Side-chain replacements in an antibody Fv directed at a VRR-NUC domain

The target was a VRR-NUC domain-containing protein. Its site comprised a short strand, neighbouring loops and helices bearing charged side chains.

Target sequence: MREAVVENKLRNATKQRGGIALKFTSPGLAGVPDRLIILPGEKYAFVEVKRPGGKTRPIQKIRHQQLRNLGCKVYILDHPDNITDILNEIQAV

Starting Fv: VH: QVQLVQSGAEVKKPGASVKVSCKASGYTSIYVYFHWVRQAPGQGLEWMGYIDWEDGETKYHQNFKDRVTMTRDTSISTAYMELSRLRSDDTAVYYCARTNRALYIHREFDYWGQGTTVTVSS VL: DIVMSQSPSSLSASVGDRVTITCKSSQSLYNSNNKINYLAWYQQKPGKSPKLLIYWASRLYSGVPDRFSGSGSGTDFTLTISSLQPEDFATYYCQQSLSGWTFGQGTKLEIK

Computed backbone of the complex, before any changes:
Amino acid sequence: MREAVVENKLRNATKQRGGIALKFTSPGLAGVPDRLIILPGEKYAFVEVKRPGGKTRPIQKIRHQQLRNLGCKVYILDHPDNITDILNEIQAV
Amino acid sequence: QVQLVQSGAEVKKPGASVKVSCKASGYTSIYVYFHWVRQAPGQGLEWMGYIDWEDGETKYHQNFKDRVTMTRDTSISTAYMELSRLRSDDTAVYYCARTNRALYIHREFDYWGQGTTVTVSS
Amino acid sequence: DIVMSQSPSSLSASVGDRVTITCKSSQSLYNSNNKINYLAWYQQKPGKSPKLLIYWASRLYSGVPDRFSGSGSGTDFTLTISSLQPEDFATYYCQQSLSGWTFGQGTKLEIK
């Protein structure tokens, strides 16, 4: 399964909940997560999308920890089966 | 559905080593911890450590740090726990268990292996 | 290590009884960044591996009957079985996962 398939399923599931899965980039800062998910009620999280078995690069690990230290939610999505759980957690907290 | 299937029972003499395997089947993300927990007869559960499936990084409880080694073989979806310099009080059931760390706020064990009985007798 | 203390160590009860089991931690299990109490409950029957019942102090794991409930925050937690069934006779463990992983000593629930 290709990363694009996982990403499209995330986008569609987010839209079904009334949210947006924005493509997230930071030109001056490497390793940021691929997506910023925003759901109704100011619920948001960053999601790193990977193909199944795709590993996190060292710079991504650093960046994810920086964001988590600031209180942001950072998820790693390497399988569509985790999409529902991720979105449920974003909405719950 | 994820299943964790462990290797069979072992009988060892004091001073020997034991290596227990835990094979994962079904869909498993690489963003998981595999934990090892033991239970002596009639006693409670004792956490020994984990291995991070993604990068092979380990964390051991200080009580086992000098005697335990946790490894994994990604080609056969199998985690291993080796305990050396066995003593009679290492007689226990050894469990593997899983945390899904892709969901970063989950730290509970959602799947457990069936357990492996290790008996250490003089 | 965060120390986990359960009480009682054992109890006897009849089918249909309401049962409560308590768990205390030596430190708060509350993470203020994500507002989660890192406390789980497991059920273990003789000769079987433990099964997850409750996570985040009060969240029921999928497939677990709703007669099980968890409550508490910080250092004091409770598992409640609202109407005891024959299959509920087992040993119950709490577990903290805020800093490392530590189990309580267990509570054995026996038929009266």

All structures and binding effects were model predictions, and experiments might show otherwise. Binder residues carry H: (heavy chain) or L: (light chain), target residues have no prefix, and numbering is sequential along each chain.

The first mutant had aspartate in place of H:Glu54, glutamate in place of H:Leu103 and tryptophan in place of H:Tyr104. It scored far below the starting design, the initial baseline. H:Glu54 had bonded to Thr56 and Lys61, H:Leu103 had rested against Asp85 and Ile86, and H:Tyr104 had covered Lys73 through Tyr75. The mutant could not be placed reliably, leaving its contacts unknown.

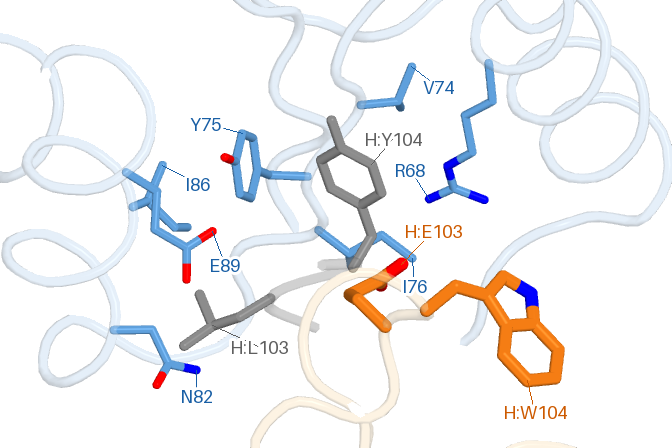
H:Trp104 and H:Glu103 overlaid on the baseline pose near Tyr75 and Ile86, with old side chains gray, new ones orange and target residues blue. Throughout, dashed lines are the polar contacts of just the one model drawn; the text goes by what most predictions agree on, which may be fewer bonds.

Threonine in place of H:Ser29, valine in place of H:Ile30 and phenylalanine in place of H:Ile105 gave a large predicted loss. H:Ser29 and the H:Ile30 backbone had hydrogen-bonded to Asp78, while H:Ile105 had lain against Glu89. Altered branching or bulk may have disturbed these fits, but no dependable complex emerged.

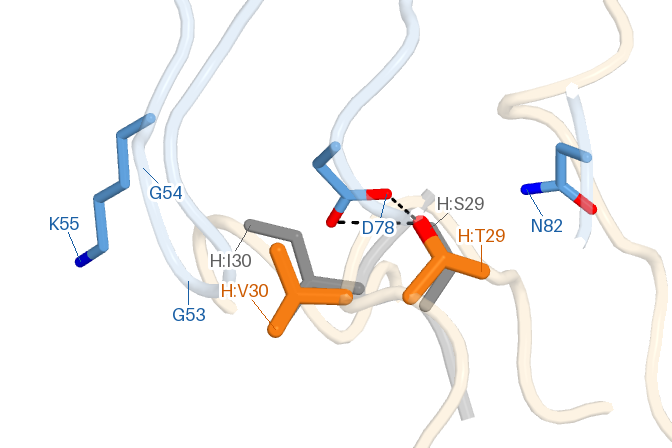
H:Val30 and H:Thr29 with Gly53, Lys55 and Asp78.

With valine in place of H:Ala102 and tryptophan in place of H:Tyr104, the Fv was a far poorer predicted binder. The alanine had grazed Tyr75, Ile76 and Asn82, and the tyrosine had lain along the strand. Both replacements added bulk, suggesting crowding, although the new binding mode was uncertain.

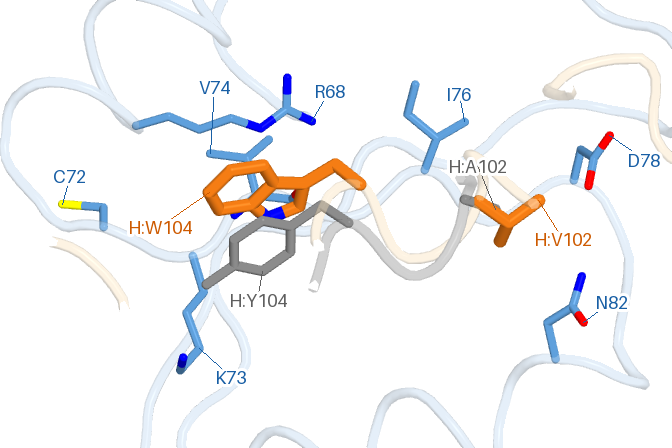
H:Trp104 and H:Val102 with Lys73, Val74 and Ile76.

Asparagine in place of both H:Tyr27 and H:Tyr31, with valine in place of L:Ile36, was predicted to weaken binding. H:Tyr31 had hydrogen-bonded to Gly54 and Thr56 while leaning on Ile76 and Asp78, a span asparagine probably could not cover. H:Tyr27 had contacted His79, and L:Ile36 had brushed Val93. The new contacts were unresolved.

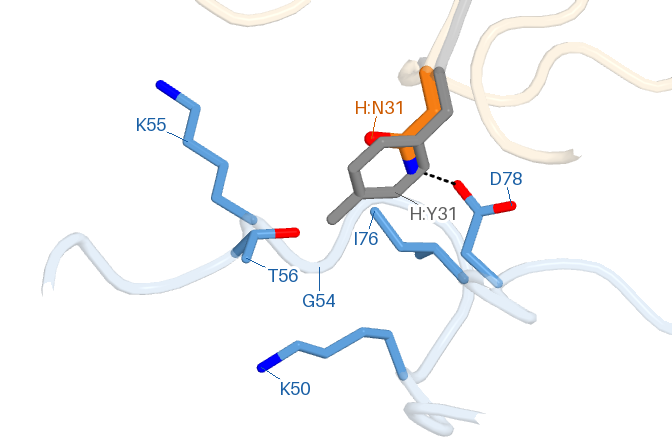
H:Asn31 with Gly54, Thr56, Ile76 and Asp78.

Leucine in place of H:Ile105 produced a large predicted gain, and this mutant became the baseline. Whereas isoleucine had pressed against Glu89, leucine only skimmed Lys73, Tyr75 and Glu89. H:Tyr104 acquired a hydrogen bond to the Cys72 backbone, and H:Tyr27 left His79. Leucine's own contacts did not explain the gain; moving the branch away from the backbone may have let CDR-H3 settle better.

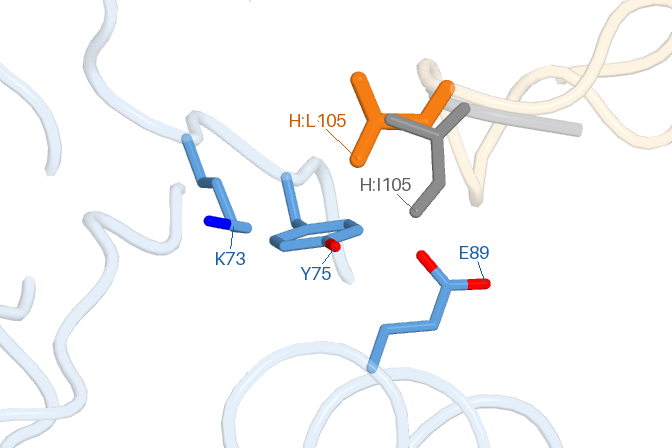
H:Leu105 with Lys73, Tyr75 and Glu89.

A mutant with arginine in place of H:His106 and tyrosine in place of L:Asn33 scored about level with the baseline and was not kept. At H:106, a hydrogen bond to Glu89 became a salt bridge, while at L:33 contact with Asn69 loosened. The effects could have been small or offsetting.

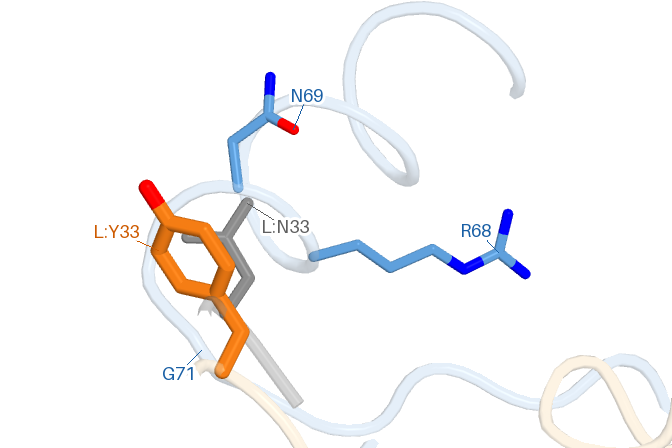
L:Tyr33 with Arg68, Asn69 and Gly71.

Histidine in place of H:Tyr31, glycine in place of H:Leu103 and aspartate in place of L:Asn33 were together predicted to weaken binding greatly. The original residues had engaged the Thr56 loop, the Ile86 helix and Asn69, respectively. Shortening the first two plausibly removed support on both sides of the strand, but no trustworthy structure resulted.

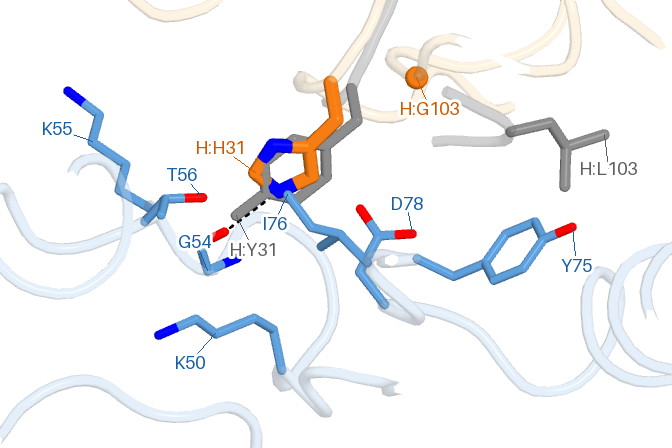
H:His31 and H:Gly103 with Thr56, Tyr75 and Asp78.

The next mutant combined alanine in place of H:Leu103, leucine in place of H:His106 and tyrosine in place of L:Asn33, and scored far below the baseline. Alanine gave up the packing on Asp85 and Ile86, H:Leu106 lost the Glu89 hydrogen bond, and L:Tyr33 merely grazed Asn69 and Gly71. Because that tyrosine had appeared in a neutral mutant, the heavy-chain replacements were the likelier cause.

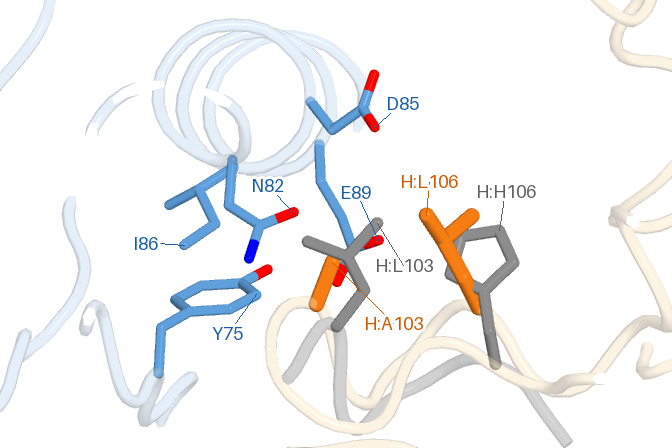
H:Ala103 and H:Leu106 with Asp85, Ile86 and Glu89.

Alanine in place of H:Ser29, with aspartate in place of both H:Tyr31 and H:Glu54, made a far poorer predicted binder. Its placement was uncertain. Alanine lacked the hydroxyl that had bonded to Asp78, H:Asp31 may have repelled that same acid, and the shorter H:Asp54 may have fallen short of Thr56 and Lys61.

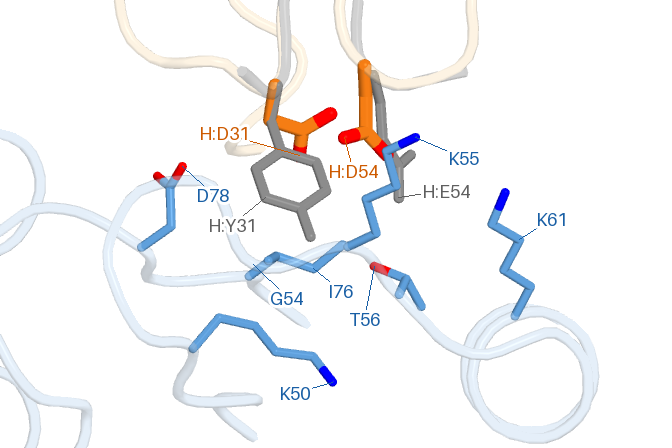
H:Asp31 and H:Asp54 overlaid on the baseline pose near Thr56, Lys61 and Asp78.

Alanine in place of both H:Tyr27 and H:Tyr104, with valine in place of H:Ile30, brought a large predicted loss. H:Tyr27 had no lasting contact by then, and H:Ile30 had touched Gly53 and Lys55. H:Tyr104 had covered Arg68 and Lys73 through Tyr75 and bonded to the Cys72 and Val74 backbones. Its removal was a plausible cause, though not isolated, and the new interface was undetermined.

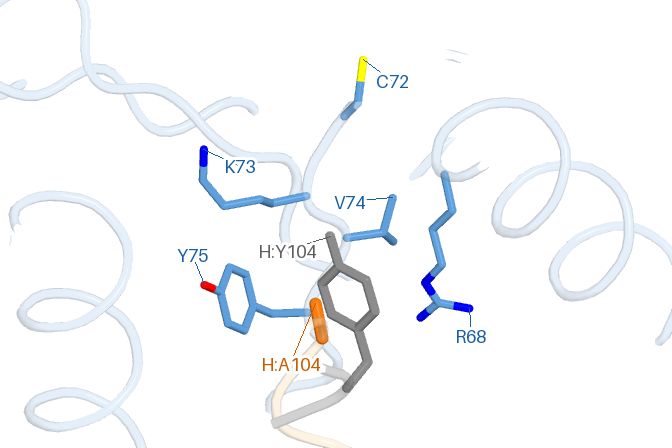
H:Ala104 with Arg68, Cys72, Val74 and Tyr75.

Aspartate in place of H:Leu103, tested alone, scored far below the baseline. No reliable complex was obtained. Leucine had offered a nonpolar surface to Asp85 and Ile86, whereas a carboxylate there would probably be repelled by Asp85 and Glu89.

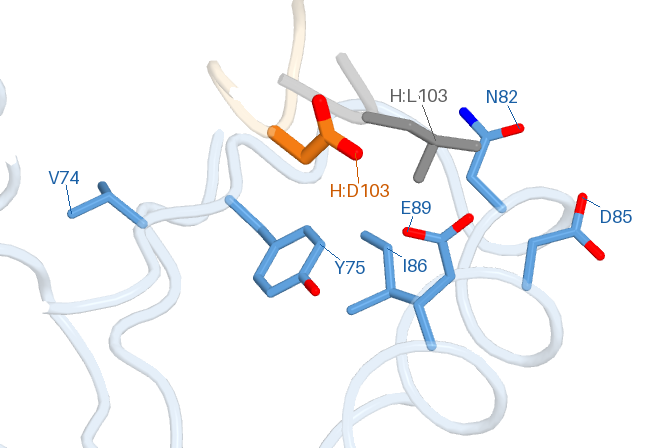
H:Asp103 with Asp85, Ile86 and Glu89.

Proline in place of H:Leu105 was predicted to weaken binding sharply. Leucine's light contacts vanished, and although H:Ala102 gained a backbone hydrogen bond with Ile76, the bonds from H:Ile30 to Asp78 and H:Tyr31 to Thr56 were lost. Proline's constrained backbone may have reshaped CDR-H3 and shifted the Fv.

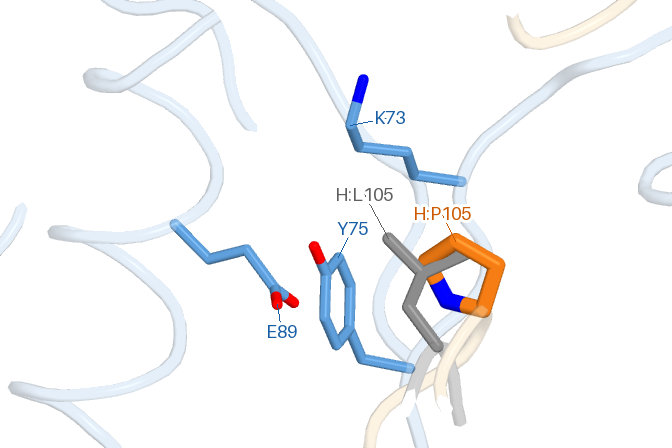
H:Pro105 with Lys73, Tyr75 and Glu89.

Aspartate in place of H:Tyr27, serine in place of H:Ala102 and arginine in place of H:His106 yielded a better predicted binder, which became the baseline. Serine turned a glancing contact into a hydrogen bond to the Ile76 backbone, and arginine exchanged histidine's hydrogen bond for a salt bridge with Glu89. H:Leu103 also reached Glu89, while H:27 remained without a steady partner. Arginine's earlier neutral pairing hinted that serine contributed, but the effects were not separated.

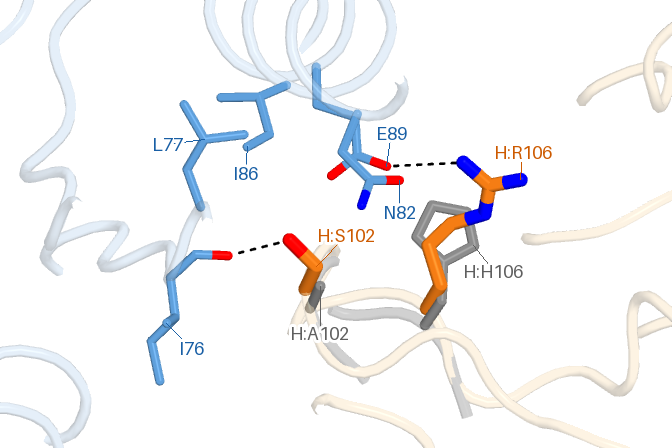
H:Ser102 and H:Arg106 with Ile76, Asn82 and Glu89.

Arginine in place of H:Ser29 led to a predicted loss. It contacted His79 and formed a salt bridge with Asp81, but the hydrogen bonds from H:Ser29 and H:Ile30 to Asp78 disappeared, as did H:Glu54's contact with Lys55. A new bond from H:Ser102 to Asp78 apparently did not compensate.

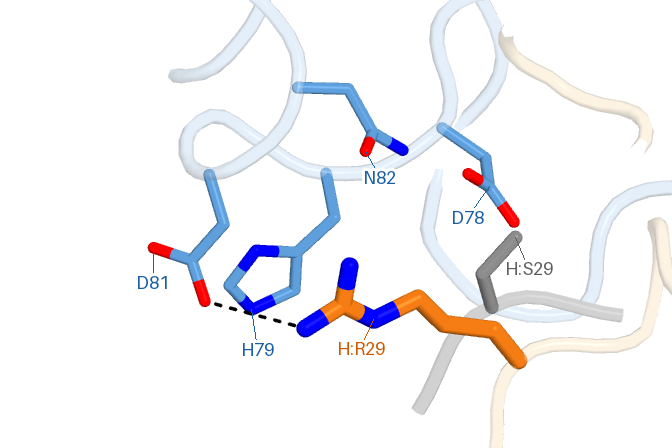
H:Arg29 with Asp78, His79 and Asp81.

Arginine in place of H:Tyr33 and glutamine in place of H:Arg101 were predicted to strengthen binding, and both were retained. Neither position held a steady target contact before or after. Hydrogen bonds from H:Glu54 to the Thr56 side chain and H:Tyr104 to Cys72 were lost, along with H:Leu103's packing on Tyr75, so the contacts did not explain the gain.

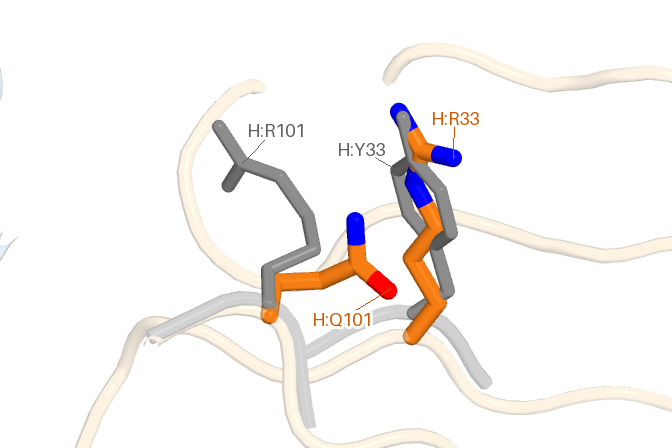
H:Arg33 and H:Gln101, with no target residue near enough to draw.

This mutant was the best design overall and scored far above the start. It carried H:Asp27, H:Arg33, H:Gln101, H:Ser102, H:Leu105 and H:Arg106.

Final Fv: VH: QVQLVQSGAEVKKPGASVKVSCKASGDTSIYVRFHWVRQAPGQGLEWMGYIDWEDGETKYHQNFKDRVTMTRDTSISTAYMELSRLRSDDTAVYYCARTNQSLYLRREFDYWGQGTTVTVSS VL: DIVMSQSPSSLSASVGDRVTITCKSSQSLYNSNNKINYLAWYQQKPGKSPKLLIYWASRLYSGVPDRFSGSGSGTDFTLTISSLQPEDFATYYCQQSLSGWTFGQGTKLEIK

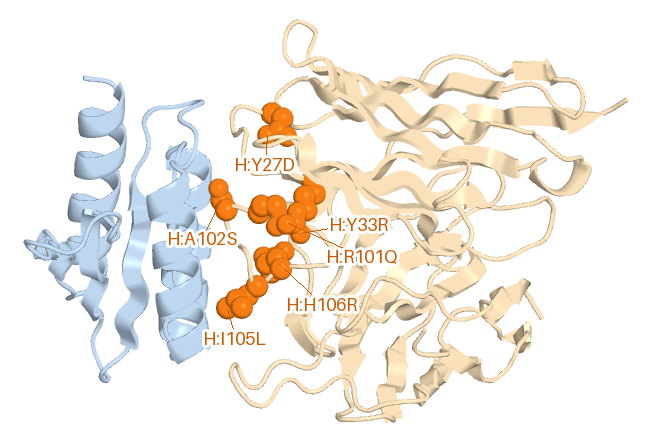
The final complex, with the target pale blue, the binder pale orange and side chains differing from the start as orange spheres.

Overall, the predictions favored an interface carried by the heavy chain. At the target loops, they favored a small hydrogen-bonding residue at H:29 for Asp78, isoleucine at H:30 and tyrosine at H:31, with H:Glu54 and H:Asp55 facing nearby Lys61. Along the strand, serine at H:102 and tyrosine at H:104 met the backbone. Toward the acidic helix, the preferred residues were leucine at H:103 and H:105 and a Glu89 partner such as arginine at H:106. Arginine at H:33 and glutamine at H:101 were favored as a pair, without steady target contact. Single replacements argued against arginine at H:29, aspartate at H:103, and proline or isoleucine at H:105. Combined replacements argued, less specifically, against changing H:Tyr31 or H:Tyr104 and against shortening H:Ile30 or H:Glu54.